Engineer: The target is a DUF1877 family protein from Bacillales: MGMLGQYVMVDEDTLERMMEMDGSELMNTLEKLIEGGSEYYDIDKLWEELHLALTGVSASEPIEGDPLSEAVVVVHVFEVEEEDGFFACTEQDELEDIIAAMQQVDFDQLKTDGVAEELRAALKVEFAGLLDFYGKALAGGKHVIFSVA

The starting minibinder is: RTPFPGETVEQMDKREFILNRLMLQMLLYRNDIEEAIENGEEPDPEVVQLLAETKVMIREVKAQ

This is the structural model for those sequences.
């Protein structure tokens, strides 16, 4: 099983309800939102490598207050039971700083020591896709939920 | 999100970040163990120990 990451846009009412949910309820809610046509971005297994490329450190070592770290693993964790997986959110008012930092990145100039060219090319695609996703979330007044299952 | 009694907003933000990091670590340790089992291998005993320790730390952070 890989650790598959996804980002889902949610409105304020949905986020408020999610704050009261356990992990199975969160997963069910995200699945229903996607089936119902909510915007989402599937980053597959590449979120770990993207974090490393952008920040120089493992995703298990997120950098507090670093908008490039926050772009990948987001900002606010949900306090769910340990076996339920990982869920976190970036609120709408936090997106501008993340987007601004991402926009300053020249991905072709990143130092990606030891990364195969095929992987680096895939990471560039995911970086651009995630930035576009965040732009849509900001424009739509949406919060973003990151989950790993 | 409400700070614990006697906790500032900055202290609450730091606790939340520590929890975020611990939960990411737990996720990675569990995945490593599960992959070993799926491949017919023994899980790395250091990772098993790290998972157990991480779970304790998560419980302690939530209980403050």
């Amino acid at each position: 099983m890989g650790m598959l990451g996804q980002y889902v846009m949610v409105d304020e009412d949905t986020l408020e309800r999610m704050m009261e949910m356990d992990g199975s309820e969160l997963m069910n809610t995200l699945e229903k939102l996607i089936e119902g046509g909510s915007e989402y971005y599937d980053i597959d297994k590449l979120w770990e490598e993207l974090h490393l490329a952008l920040t120089g450190v493992s995703a298990s070592e997120p950098i507090e207050g670093d908008p490039l770290s926050e772009a990948v693993v987001v900002v606010h964790v949900f306090e769910v039971e340990e076996e339920d997986g990982f869920f976190a959110c970036t609120e709408q008012d936090e997106l501008e700083d993340i987007i601004a930092a991402m926009q300053q990145v020249d991905f072709d100039q990143l130092k990606t020591d030891g990364v195969a060219e095929e992987l680096r090319a895939a990471l560039k695609v995911e970086f651009a896709g995630l930035l576009d996703f965040y732009g849509k979330a900001l424009a739509g007044g949406k919060h973003v939920i990151f989950s790993v299952a | 999100r409400t700070p614990f009694p006697g906790e500032t907003v900055e202290q609450m933000d730091k606790r939340e970040f520590i929890l975020n990091r611990l939960m990411l670590q737990m996720l990675l340790y569990r995945n490593d163990i599960e992959e070993a089992i799926e491949n017919g291998e023994e899980p790395d005993p250091e990772v098993v120990q790290l998972l157990a320790e991480t779970k304790v730390m998560i419980r302690e952070v939530k209980a403050q």

Analyst: All structures and binding outcomes here are predicted, not measured.

Engineer: Does L27F, in the binder's first helix, weaken binding?

Analyst: Yes, it is predicted to, so the starting design remains our reference. Leu27 rests against the target's Met3, Trp47 and Val148. The mutant cannot be placed reliably, so crowding by the larger ring is only a guess.

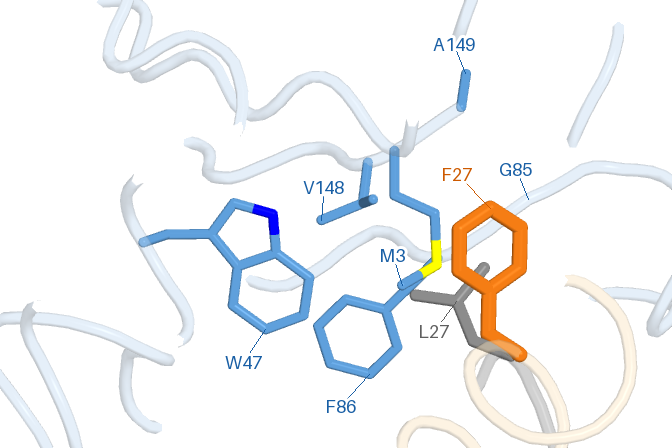
L27F, with the old side chain gray, the new one orange, and target residues including Met3, Trp47 and Val148 blue. Each close-up shows one of several predicted models, with close polar atoms joined by dashes; the text counts only contacts that most of the models share.

Engineer: Does the M26F mutant retain less affinity than the reference?

Analyst: No, it is predicted to hold far more, and becomes the reference. Met26 touches target Glu82, while Phe26 also reaches Glu83. Binder Met23 and Ile58 now meet Glu82, and Lys55 forms a salt bridge with Glu83, although Arg30 loses its hydrogen bond to Glu82's backbone. The ring may help both binder helices settle against this loop.

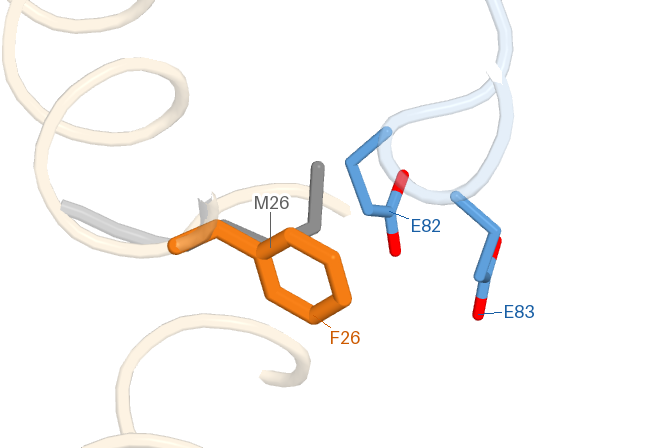
M26F beside target Glu82 and Glu83.

Engineer: Is binding diminished in the N20P mutant?

Analyst: Yes, greatly, in the prediction. Asn20 hydrogen-bonds to the backbone of target Val75 and lies against Val77 and Phe86. Proline keeps only Val77, and binder Lys14 and Phe17 also lose contacts. Proline cannot donate that hydrogen bond and probably distorts the first helix, so we keep Asn20.

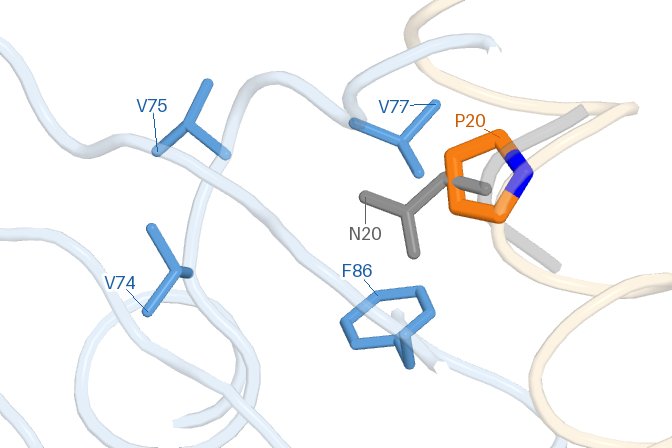
N20P with target Val75, Val77 and Phe86.

Engineer: Is L24E expected to increase affinity?

Analyst: No, a large decrease is expected, and the reference stands. Leu24 sits among the target's Trp47, Pro62, Val73 and Phe86. No dependable binding arrangement emerges for the mutant, but burying a charge in such a hydrophobic pocket is likely to be costly.

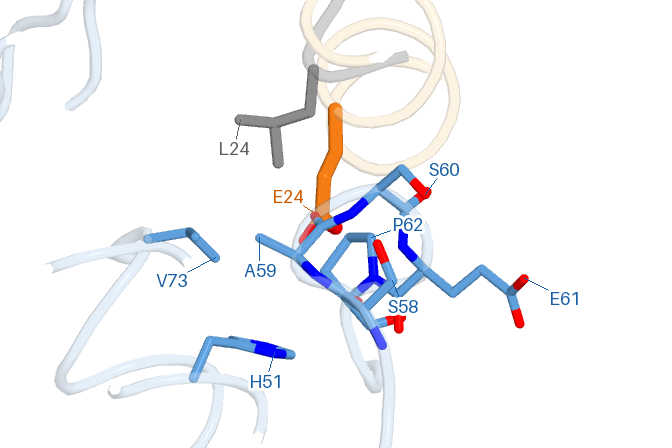
L24E overlaid on the earlier design's pose, near target Ser60, Pro62 and Val73.

Engineer: What is the net effect of L28F?

Analyst: A predicted gain in binding, making this the reference. Leu28 contacts target Met3, Glu48 and Ser60. Phenylalanine keeps those and adds Trp47 and Ala59. The broader coverage seems to outweigh a lost hydrogen bond from binder Gln25 to Ser60's backbone.

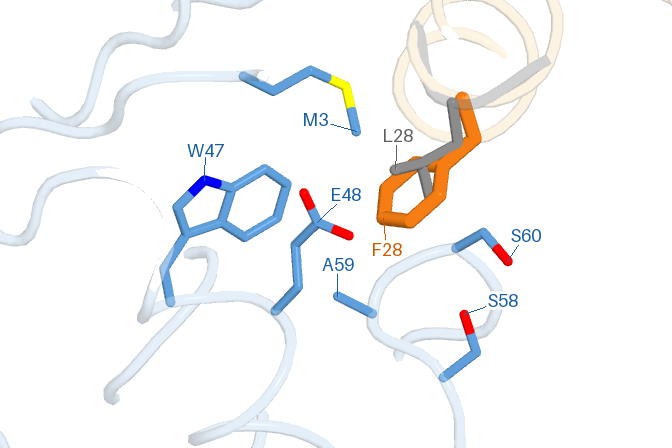
L28F among target Met3, Trp47, Glu48, Ala59 and Ser60.

Engineer: Does E38L weaken binding?

Analyst: No, predicted binding looks unaffected, so the change is not kept. Glu38 leans on target Met1, which leucine only grazes. That contact at the tip of the target's chain appears to matter little.

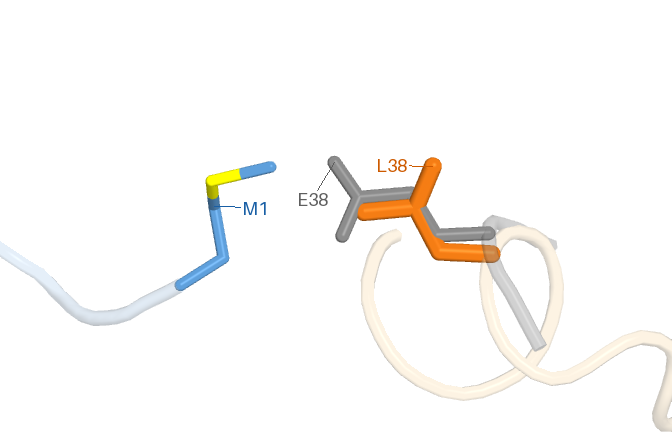
E38L near target Met1.

Engineer: Does the N31D mutant retain less affinity?

Analyst: No, its computed affinity is about the same, and Asn31 stays. Both side chains lie against target Met3. They are similar in shape, and the added negative charge seems tolerated here.

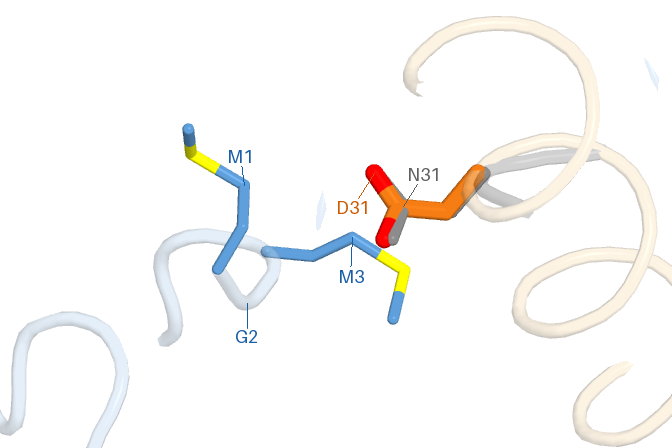
N31D beside target Met1, Gly2 and Met3.

Engineer: Is binding diminished with L24Y?

Analyst: Yes, modelled binding is diminished, so Leu24 stays. Tyrosine keeps leucine's partners, adds target Val77 and hydrogen-bonds to Val73's backbone. Its binder neighbors rearrange, gaining some contacts, but Leu19, Asn20 and Arg21 lose their packing against target Val77, Phe86 and Pro62, respectively. The bulky ring may fit only at their expense, so extra contacts need not mean a better fit.

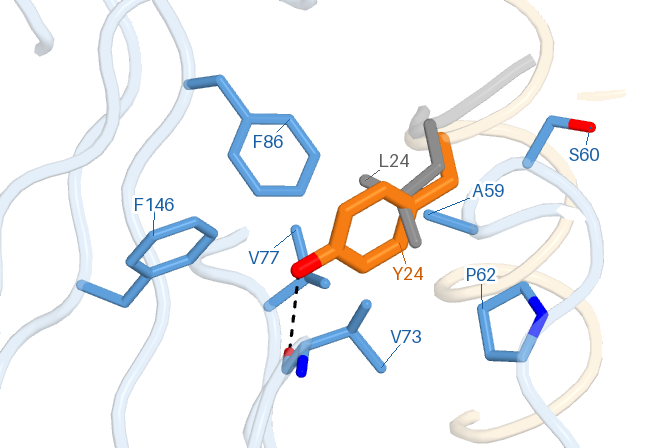
L24Y with target Pro62, Val73, Val77 and Phe86.

Engineer: Is N31M expected to increase affinity?

Analyst: No, no real shift is expected, and the reference stands. Methionine meets target Met3 just as asparagine does, so the more hydrophobic side chain finds no new partner.

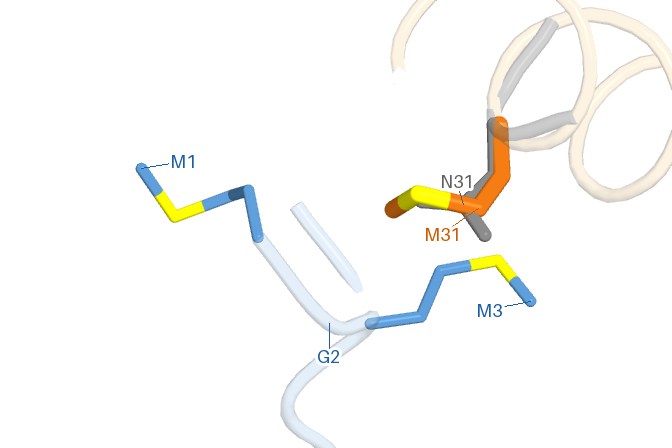
N31M near target Met1, Gly2 and Met3.

Engineer: What is the net effect of E35K?

Analyst: Essentially none is predicted, so Glu35 stays. It only brushes target Gly2, and lysine makes no lasting contact. The position is probably too peripheral for a charge reversal to matter.

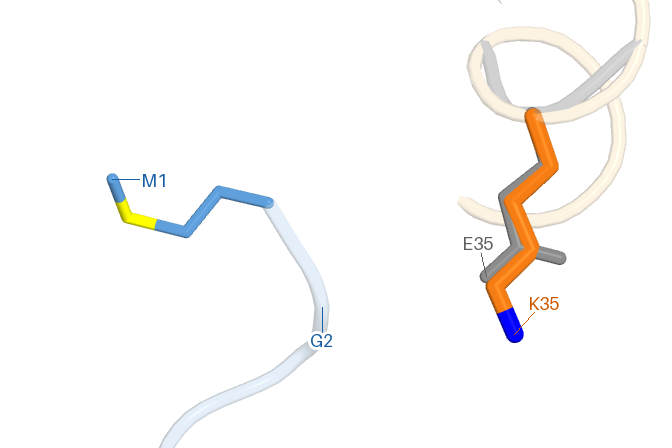
E35K with target Met1 and Gly2.

Engineer: Does L27F weaken binding now that the binder carries Phe26 and Phe28?

Analyst: Yes, it is predicted to weaken it sharply, and we keep Leu27. The ring still touches target Met3 but trades Trp47 and Val148 for Gly85 and Phe86. This suggests it cannot occupy the space that suits leucine and turns elsewhere.

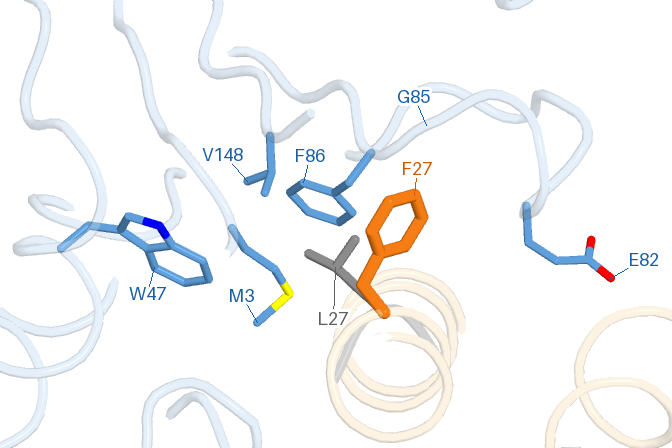
L27F among target Met3, Trp47, Gly85, Phe86 and Val148.

Engineer: Does the L24H mutant retain less affinity?

Analyst: Yes, far less by prediction, so it is set aside. Histidine keeps leucine's partners and adds target Ser60, which binder Gln25 stops touching. Those contacts hardly explain so large a loss. A plausible cause is the cost of taking a polar ring out of water into a hydrophobic pocket.

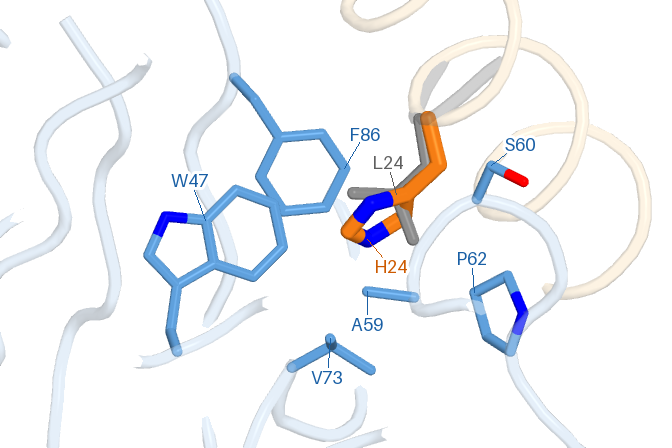
L24H with target Trp47, Ser60, Pro62, Val73 and Phe86.

Engineer: Is binding diminished in the N31W mutant?

Analyst: No, predicted binding is about level, and the reference stands. Tryptophan spreads beyond target Met3 to Met1 and Gly2, but covering this possibly mobile chain end seems to earn little.

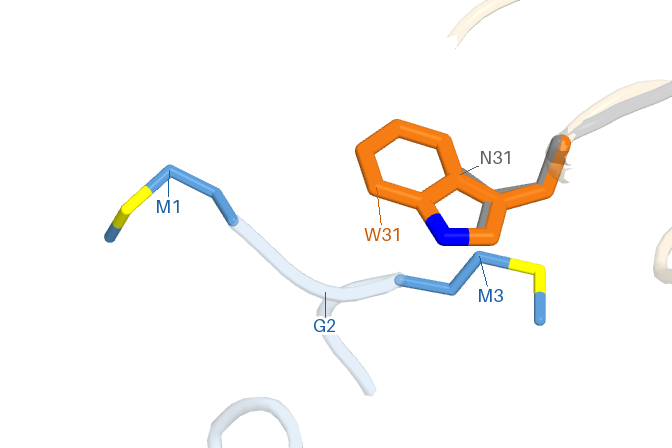
N31W alongside target Met1, Gly2 and Met3.

Engineer: Is L24R expected to increase affinity?

Analyst: No, a steep decrease is expected, so Leu24 remains. Arginine hydrogen-bonds to the backbone of target Val73 and Val74 but loses Trp47. Binder Glu16 also stops packing against target His76, and binder Phe17 leaves target Pro62 and Ile63. The new bonds probably cannot pay for burying a long, charged side chain.

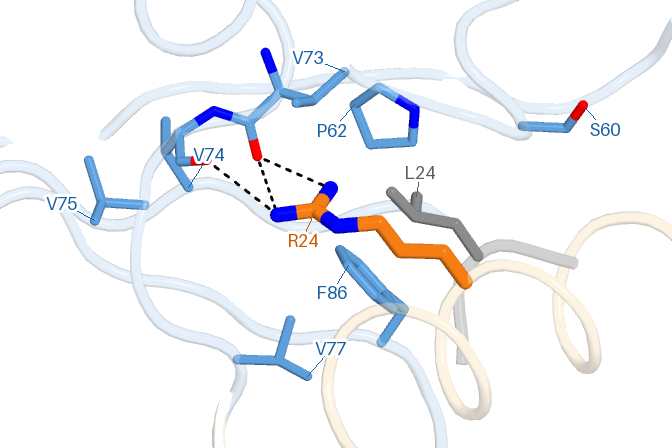
L24R near target Pro62, Val73, Val74 and Phe86.

Engineer: What is the net effect of N20H?

Analyst: A net gain in computed binding, and this mutant becomes the reference. Histidine preserves asparagine's hydrogen bond to the backbone of target Val75 and its contacts with Val77 and Phe86. It adds a bond to Val73's backbone and nestles against Val73 and Val75. A ring that both packs and hydrogen-bonds seems well suited to this mix of valines and available backbone.

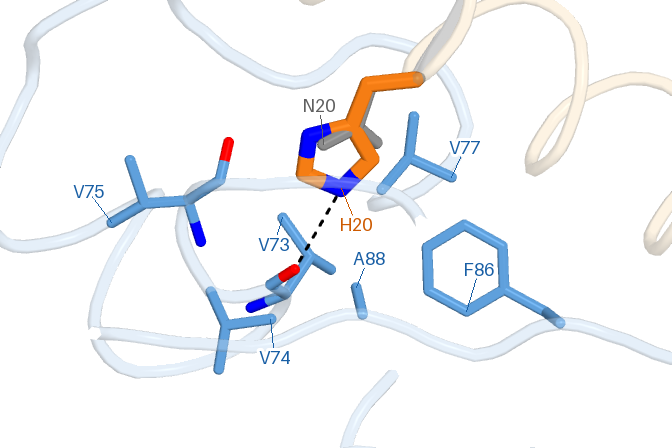
N20H among target Val73, Val75, Val77 and Phe86.

Engineer: Does F28R weaken binding?

Analyst: No, modelled binding looks unaffected, and Phe28 stays. Arginine gives up the ring's packing against target Met3, Trp47, Glu48, Ala59 and Ser60 but forms a salt bridge with Glu48. Binder Gln25 gains a hydrogen bond to Ser60's backbone, and binder Lys62 pairs with target Glu82. These polar interactions apparently make up the difference.

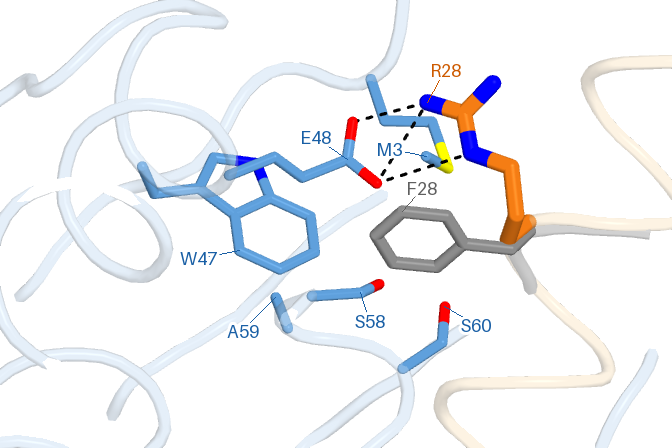
F28R with target Met3, Trp47, Glu48 and Ser60.

Engineer: Does the Q25H mutant retain less affinity?

Analyst: No, it is predicted to retain about the same, so Gln25 stays. Both residues touch target Ser60 and hydrogen-bond to Glu61. Histidine adds a bond to Ser60's backbone, and binder Arg21 gains a salt bridge with Glu61. Competition from water may leave these additions with little net value.

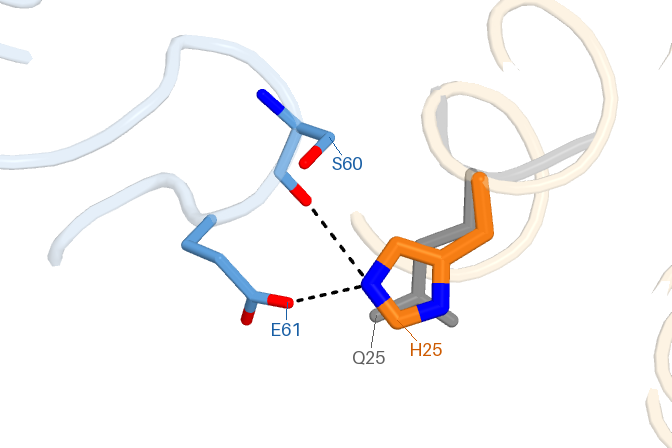
Q25H beside target Ser60 and Glu61.

Engineer: Which design ranks best overall?

Analyst: The one carrying M26F, L28F and N20H, which is predicted to bind far better than the start: RTPFPGETVEQMDKREFILHRLMLQFLFYRNDIEEAIENGEEPDPEVVQLLAETKVMIREVKAQ

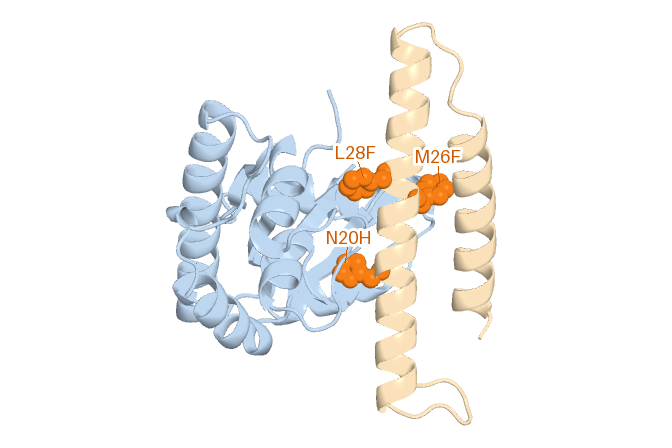
The whole final complex, with the target pale blue, the binder pale orange, and binder His20, Phe26 and Phe28 as orange spheres.

Engineer: What does this target want from a binder?

Analyst: The predictions favor a first helix that presents compact hydrophobic side chains at its center. Binder Leu24 fits among target Trp47, Pro62, Val73 and Phe86, and binder Leu27 against target Met3, Trp47 and Val148.

Around them, larger residues are favored. Binder His20 combines packing with hydrogen bonds to the target backbone at Val73 and Val75. Binder Phe26 meets the target's Glu82 and Glu83, supported by Lys55 and Ile58 from the binder's second helix. Binder position 28 accepts either phenylalanine for broad packing or arginine to pair with target Glu48.

In the binder, the predictions argue against proline at 20, charged residues or polar rings at 24, and phenylalanine at 27. They show little preference among the residues tried at 25, 31, 35 and 38, even where a change adds contacts.